# Mutational analysis of a minibinder against a SnoaL-like domain

The surface that the binder covers on its target, a SnoaL-like domain-containing protein from Actinomycetes, combines helix, strand and loop. Hydrophobic side chains occupy its middle, flanked by an arginine on one side and a histidine-bearing loop on the other. The 70-residue minibinder meets this surface with its second helix, the following loop and part of its third helix. All structures here are computed, and their effects on binding are predicted rather than measured.

Target sequence: MSSAHALYGRWITELWNGRPVAAELVTDDFVGHWPGREVQGPDALAQIIEQTRNMFSDLSFAIQVGPLSEGELVAGRWVGTGHGPHGPVSFTGNDILRLAADGRRFAEYWTGTSAG

Starting design: MTPADEVRQAIEEKGYTIDDLEWKIYDVRMILAAYNFEPNSPDNVRYKREYEDMLAVYEARLRELEAAAQ

Backbone model:
Amino acid sequence: MSSAHALYGRWITELWNGRPVAAELVTDDFVGHWPGREVQGPDALAQIIEQTRNMFSDLSFAIQVGPLSEGELVAGRWVGTGHGPHGPVSFTGNDILRLAADGRRFAEYWTGTSAG
Amino acid sequence: MTPADEVRQAIEEKGYTIDDLEWKIYDVRMILAAYNFEPNSPDNVRYKREYEDMLAVYEARLRELEAAAQ
Repeated sequence: MSSAHALYGRWITELWNGRPVAAELVTDDFVGHWPGREVQGPDALAQIIEQTRNMFSDLSFAIQVGPLSEGELVAGRWVGTGHGPHGPVSFTGNDILRLAADGRRFAEYWTGTSAG
Repeated sequence: MTPADEVRQAIEEKGYTIDDLEWKIYDVRMILAAYNFEPNSPDNVRYKREYEDMLAVYEARLRELEAAAQ
């Protein structure tokens, strides 16, 4: 397993599952592209993750497909499951992440989220 | 009072910024994606309609503020 694949594993199983590791996984100049919104830096990344997690209870993310990598790019598909006031939730998304030049952290992220 | 009416009232009372509206839109879009609201019960049809109506009100206000910022 490449270090890029291990880093994506931490991105899903640690960061998106609520561990405070954003600064370990993304660069200070990180840019994340959500539909209609950009997120800059590890603190803003942690904030959008916290906001997402606060919308639901017992939210859990897992890798559904991948990760796959080519050059500096890493791609994967995840599934999120949990509960909210209207009952159970399930949603998926596809990630594209770009490694920083040092190969140790992600510098850029593109995401799209789909229903269940 | 419908959820969209509550949103209209909040917009008048609180003076949301562009950033505030972008966060509100993010939240509603996540709710719509996460629950899926399949049309297999009257509750799901109503919930989906209510959130879509809220989204439209937020998006209309955002467009107004963006136009005014030009």

Each round mutates the best design so far and is compared with it. All mutations are in the binder.

(1) The first round combines p.Ala34Tyr and p.Phe37His. Binder Ala34, in helix 2, lies against target Phe56, Val89 and Phe91 and shares a backbone hydrogen bond with Ser90, while binder Phe37, in the loop, touches target His86. The pair is computed to be strongly unfavorable and is discarded. No reliable binding geometry emerges. Tyrosine may be too large for so close an approach, although the two effects cannot be separated.

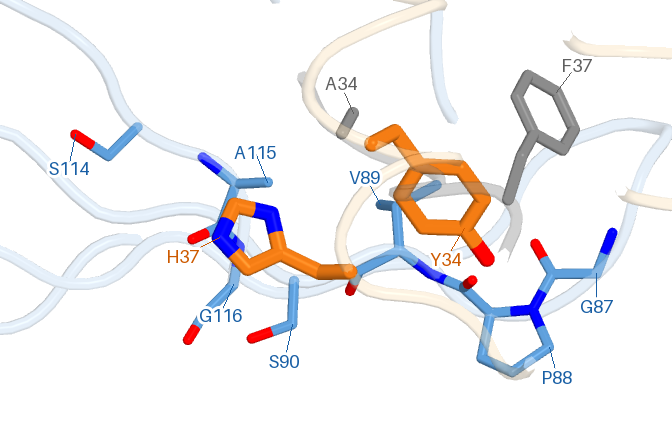
The p.Ala34Tyr and p.Phe37His variant is laid onto the earlier pose, with old side chains gray, new ones orange and target residues, including Val89, Ser90 and Ala115, blue. The close-ups each come from a single predicted structure, whose polar contacts are dashed; some don't hold up in repeat predictions, and the text doesn't count them.

(2) The mutation p.Met30Gln replaces a helix 2 methionine that rests on target Met55 and Phe91. Predicted affinity is much lower, so methionine stays. The variant cannot be placed on the target with confidence. Since glutamine is similar in length, the likely cost is burying a polar amide against a hydrophobic patch.

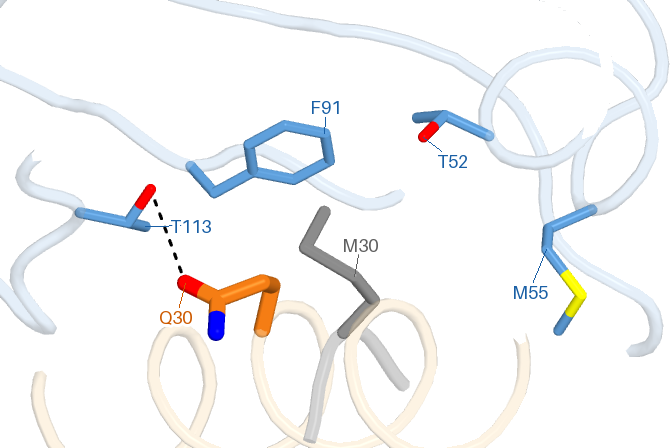
The site of p.Met30Gln is shown with target Thr52, Met55, Phe91 and Thr113.

(3) In helix 3, p.Tyr47Glu alters a tyrosine that lies against target His86. The calculation strongly disfavors this mutation, and it is dropped. Its contacts are uncertain, but a flexible carboxylate is plausibly a poor substitute for the broad ring that tyrosine offers the histidine.

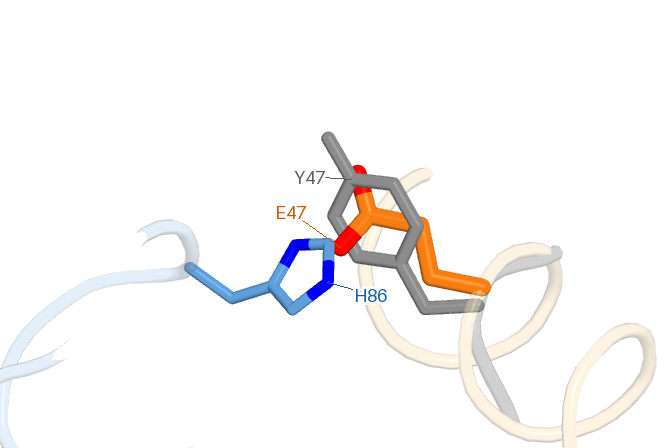
An overlay on the earlier pose shows p.Tyr47Glu beside target His86.

(4) This round pairs p.Arg29Lys with p.Phe37Asp. Binder Arg29 only grazes target Pro35, whereas binder Phe37 contacts target His86. The variant is a poorer predicted binder and is not kept. It has no well-defined pose. Exchanging an aromatic ring for a charge near the histidine may be responsible, though a contribution from the lysine cannot be excluded.

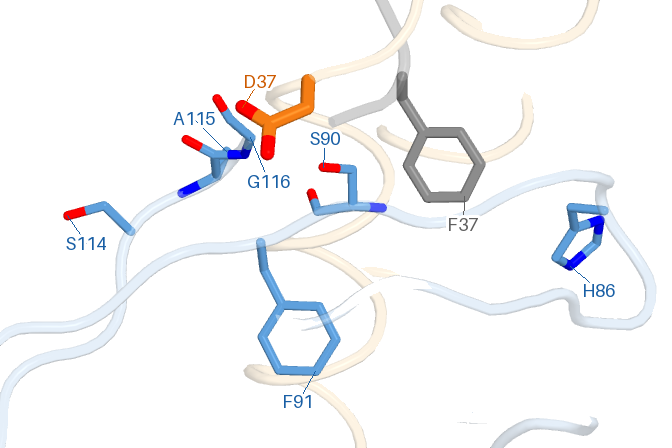
The mutation p.Phe37Asp is superimposed on the earlier pose near target His86, Ser90 and Ala115.

(5) The mutation p.Tyr26Lys affects a helix 2 tyrosine that contacts target Trp34 and Ile48 and hydrogen-bonds to Thr52. Predicted affinity is far lower, and tyrosine is retained. No dependable complex is obtained. Lysine presumably cannot reproduce the combination of a flat packing surface and a precisely held hydroxyl.

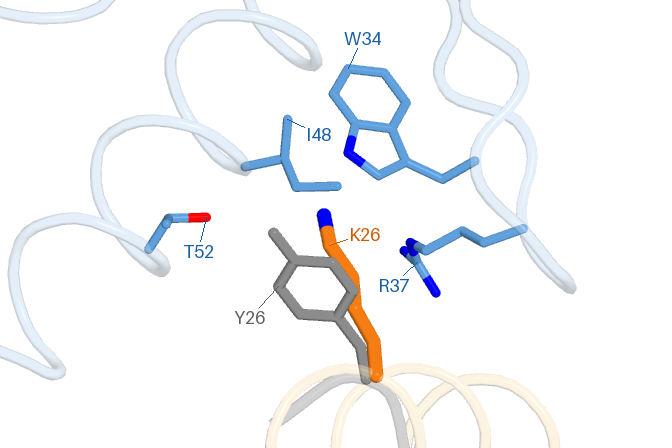
Target Trp34, Arg37, Ile48 and Thr52 surround p.Tyr26Lys, placed on the earlier pose.

(6) Together, p.Phe37Val and p.Tyr47Thr exchange aromatic residues that touch target His86 for small, branched ones. The combination is computed to be unfavorable and is set aside. The binder's placement is unresolved. Shorter side chains may fail to reach the histidine, but the share of each mutation is unknown.

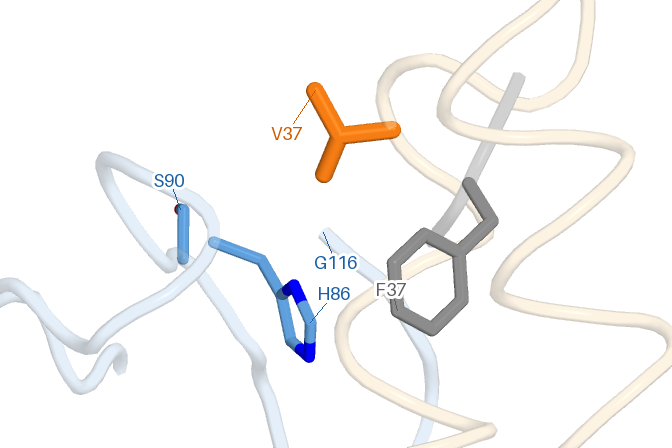
The earlier pose frames p.Phe37Val with target His86, Ser90 and Gly116.

(7) Next, p.Asp27Tyr accompanies p.Tyr47Pro. Binder Asp27 hydrogen-bonds to target Gln51, and binder Tyr47 adjoins target His86. This is a much poorer predicted binder, so the starting design remains the best design so far. Without a trustworthy pose, the cause is conjectural: proline removes the aromatic ring and may distort helix 3, while tyrosine could crowd position 27.

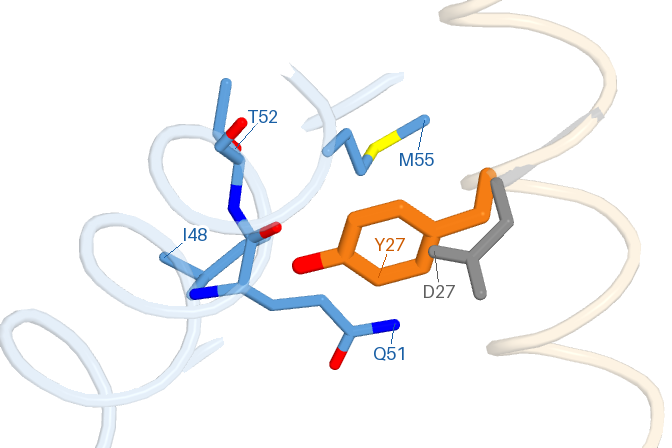
Overlaid on the earlier pose, p.Asp27Tyr appears with target Ile48, Gln51, Thr52 and Met55.

(8) This round introduces p.Met30Ile and p.Asn36His. Binder Met30 contacts target Met55 and Phe91, and binder Asn36, in the loop, touches target Ala115. Predicted affinity is higher, and both mutations are carried forward. Ile30 sits against target Met55 and Phe56. His36 contacts target Ser90, Ala115 and Gly116, hydrogen-bonding to the backbones of Ser90 and Gly116, while a salt bridge from binder Glu22 to target Arg37 is lost. Isoleucine preserves the hydrophobic character that glutamine lacks, and histidine adds polar contacts, so either could account for the gain.

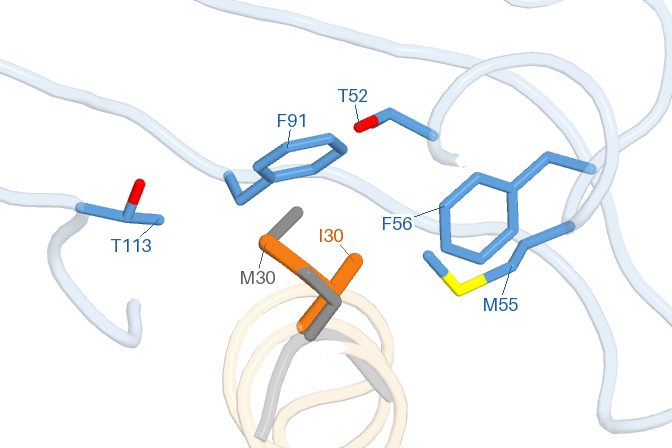
The site of p.Met30Ile is shown among target Thr52, Met55, Phe56, Phe91 and Thr113.

(9) The mutation p.Asp53Glu lengthens a helix 3 residue with no persistent target contact. Predicted affinity is essentially unchanged, and aspartate is kept. Glutamate also forms no lasting contact, which, with the conserved charge, probably explains the neutral result.

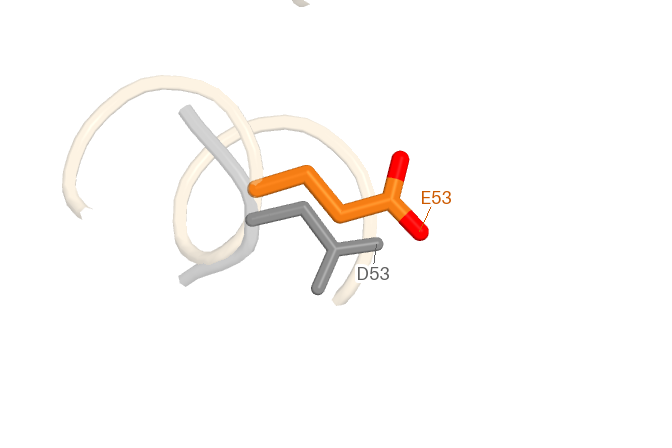
The mutation p.Asp53Glu is shown with no target residue near enough to draw.

(10) Here p.Asp27Tyr is combined with p.Tyr35Gln. Binder Asp27 hydrogen-bonds to target Gln51 and touches Met55. Binder Tyr35, in the loop, lies among target Phe56, Gly84, His86, Gly87 and Val89 and hydrogen-bonds to the His86 backbone. The calculation strongly disfavors the pair, and neither is adopted. No convincing pose is found. Glutamine probably cannot fill the tyrosine's niche, although p.Asp27Tyr, never tested alone, may also contribute.

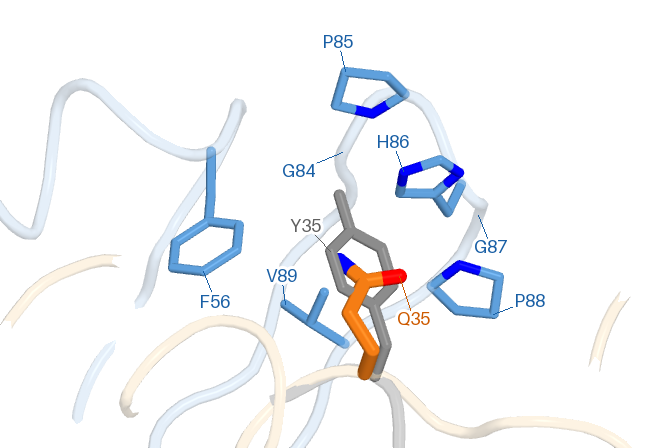
On the earlier pose, p.Tyr35Gln is drawn with target Phe56 and the segment from Gly84 to Val89.

(11) The mutation p.Asp27Gln places a longer, neutral side chain where aspartate contacts target Gln51 and Met55. The variant is a better predicted binder and becomes the best design so far. Gln27 merely brushes target Met55 and lacks the hydrogen bond. Elsewhere, the salt bridge to target Arg37 passes from binder Asp19 to Asp20, and Asp19 meets target Gly36. Binder Trp23 trades target Gln51 for Trp34, and binder Tyr26 leaves target Ile48. The glutamine's own contacts do not explain the gain, which may reflect a resettling of helix 2.

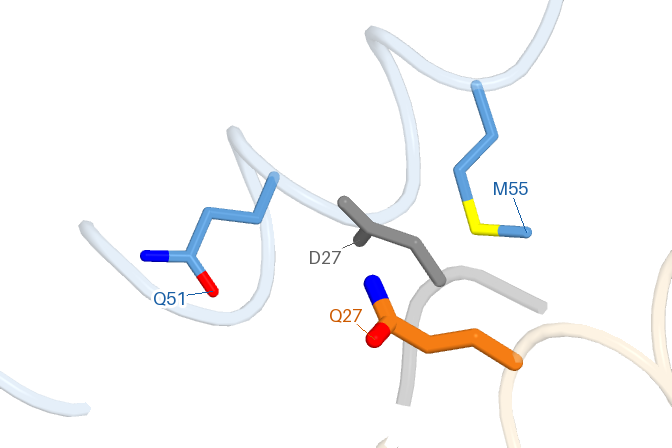
Target Gln51 and Met55 are drawn beside p.Asp27Gln.

(12) In helix 3, p.Tyr47Phe is paired with p.Ala67Glu. Binder Tyr47 touches target His86, whereas binder Ala67 has no regular partner on the target. The pair is computed to be favorable, and both mutations are retained. Phe47 keeps the histidine contact, and Glu67 remains outside the interface. Binder Tyr51 releases target His86, whose side chain and backbone now hydrogen-bond to binder Asp43 and Asn44, respectively. Binder Ile31 also gains contact with target Phe56. Removing the hydroxyl may permit this rearrangement, but the round does not isolate either mutation.

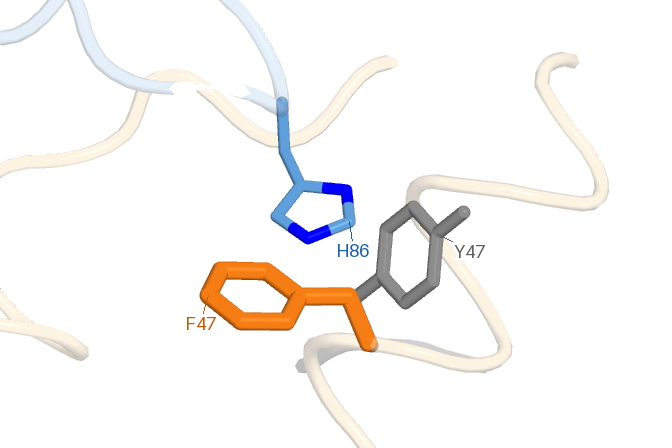
The site of p.Tyr47Phe is shown next to target His86.

(13) This round joins p.Tyr26Phe to p.Ala34Met. Binder Tyr26 now contacts target Trp34, Pro35 and Thr113, with a hydrogen bond to the threonine. Binder Ala34 still meets target Phe56, Val89, Ser90 and Phe91. Predicted affinity is much lower, and the pair is rejected. The bound arrangement is indeterminate. Crowding at position 34 would agree with round 1, but loss of the tyrosine hydroxyl is also a possible cause.

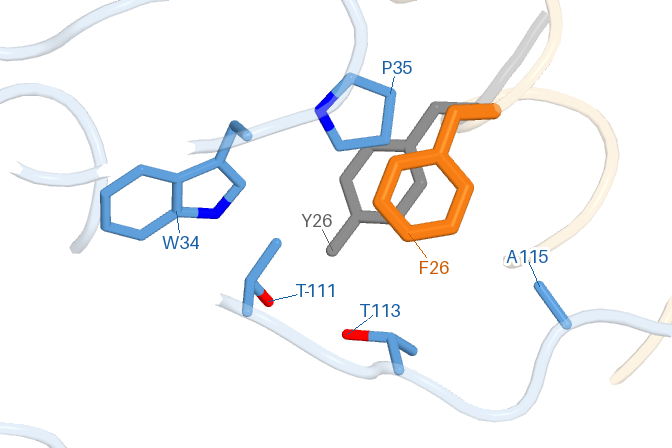
An overlay on the earlier pose places p.Tyr26Phe near target Trp34, Pro35 and Thr113.

(14) The mutations p.Ile30Met and p.Phe47Tyr restore starting residues. At this stage binder Ile30 contacts target Met55, Phe56, Phe91 and Thr113, and binder Phe47 contacts target His86. The reversion is strongly disfavored by the calculation and is not kept. Met30 touches target Thr52, Met55 and Phe91, while Tyr47 stays against His86. Binder Tyr51 returns to that histidine, the hydrogen bonds from binder Asp43 and Asn44 disappear, and binder Ile31 loses target Phe56. This reverses the rearrangement of round 12 despite the presence of Glu67, suggesting that Ile30, Phe47 or both matter to the earlier gains.

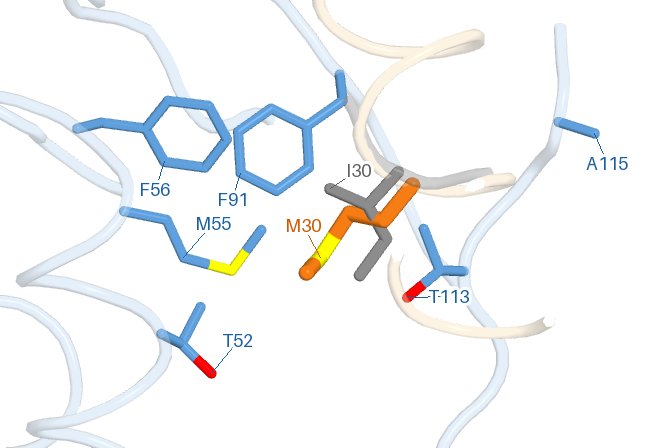
The site of p.Ile30Met is shown with target residues including Thr52, Met55, Phe56 and Phe91.

(15) In helix 2, p.Trp23Gln accompanies p.Tyr26Lys. Binder Trp23 rests on target Trp34, Arg37 and Ile48, and binder Tyr26 on target Trp34, Pro35 and Thr113. The result is a far poorer predicted binder, so both aromatic residues stay. No clear docking position emerges. Flexible polar side chains probably leave the area around target Trp34 poorly covered, although p.Tyr26Lys is already disfavored alone in round 5, leaving the tryptophan's importance uncertain.

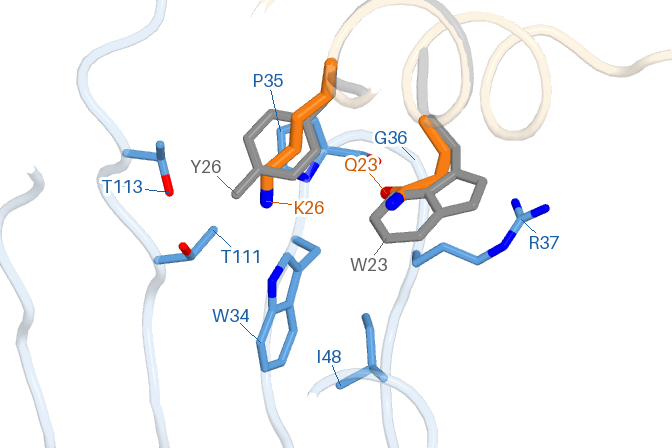
The mutations p.Trp23Gln and p.Tyr26Lys are laid onto the earlier pose near target Trp34, Arg37, Ile48 and Thr113.

(16) The mutation p.Asp43Glu adds a methylene group to a helix 3 residue that hydrogen-bonds to target His86. It is computed to be unfavorable, and aspartate remains. Glu43 makes no sustained target contact, and binder Asn44 also loses its bond to the histidine's backbone. Because the charge is conserved, the site appears sensitive to side-chain length.

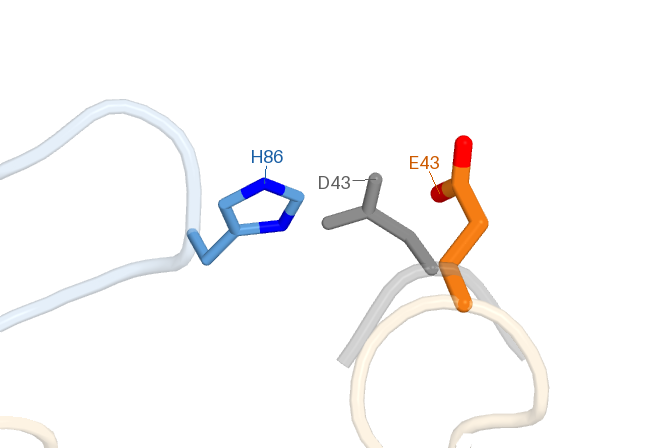
Target His86 is drawn alongside p.Asp43Glu.

(17) This round combines p.Ala34Asn and p.Asn44His. Binder Ala34 sits against target Phe56, Val89 and Phe91 and bonds to Ser90, while binder Asn44 bonds to the backbone of target His86. Predicted affinity is far lower, and both mutations are discarded. The new contacts cannot be assigned reliably. Asparagine may bring unwanted bulk and polarity to a tight hydrophobic site, and histidine may not preserve the hydrogen bond at position 44.

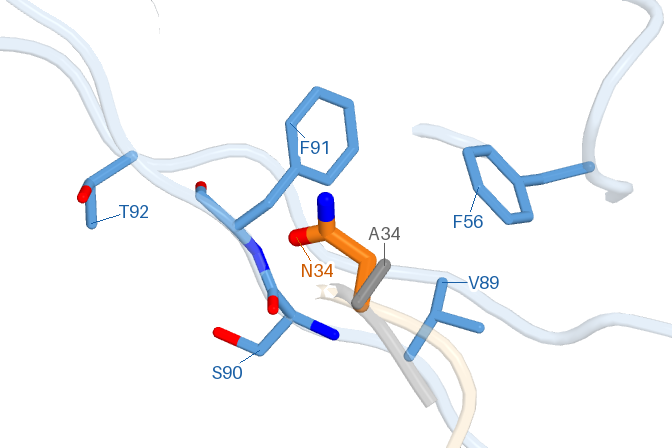
Superimposed on the earlier pose, p.Ala34Asn appears with target Phe56, Val89, Ser90 and Phe91.

(18) The mutations p.Glu22Asp and p.Tyr35Phe are made together. Binder Glu22 only skims target Pro35 and Gly36, whereas binder Tyr35 contacts target Phe56, Gly84, His86, Gly87 and Val89. The calculation strongly disfavors the pair, leaving the best design so far unchanged. No secure pose is obtained, and the prior contacts do not readily explain so large an effect, since Tyr35 no longer shows its earlier hydrogen bond. Its hydroxyl may still suit the target loop, or the shorter acid may matter.

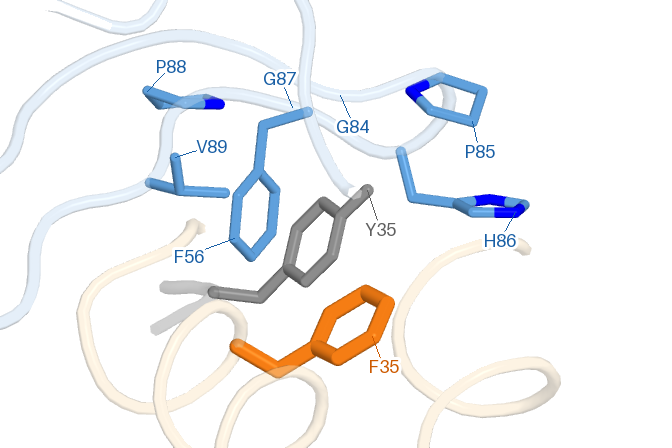
The earlier pose frames p.Tyr35Phe with target Phe56, Gly84, His86, Gly87 and Val89.

The best design overall is that of round 12. It carries p.Asp27Gln, p.Met30Ile, p.Asn36His, p.Tyr47Phe and p.Ala67Glu, has a confidently modelled interface, and is a much better predicted binder than the starting design.

Final design: MTPADEVRQAIEEKGYTIDDLEWKIYQVRIILAAYHFEPNSPDNVRFKREYEDMLAVYEARLRELEEAAQ

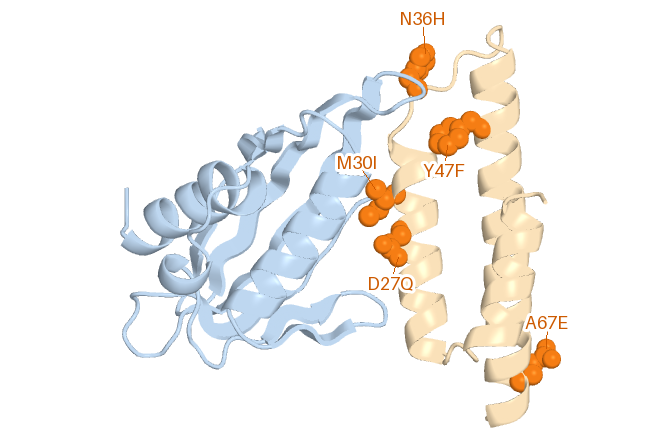
The whole final complex is shown with the target pale blue, the binder pale orange and side chains that differ from the start as orange spheres.

Against this target, the predictions favor a closely fitted hydrophobic center. Binder Ile30 and Ile31 cover target Met55 and Phe56, and the small binder Ala34 approaches target Val89 and Phe91 closely enough for a backbone hydrogen bond to Ser90. On one flank, the aromatic binder residues Trp23 and Tyr26 cover target Trp34. On the other, binder Tyr35 and Phe47 lie against target His86, supported by hydrogen bonds from the short polar binder residues Asp43 and Asn44. Glutamine is preferred to aspartate at binder position 27, while His36 and Glu67 are retained without an established role in the final interface.

The predictions argue against a polar amide at binder position 30, lysine at 26, glutamate at 47 and a longer acid at 43, each of which is tested alone. With less certainty, because the evidence comes from paired mutations, they also favor keeping position 34 small, preserving Tyr35 and Phe37, and avoiding tyrosine at position 27.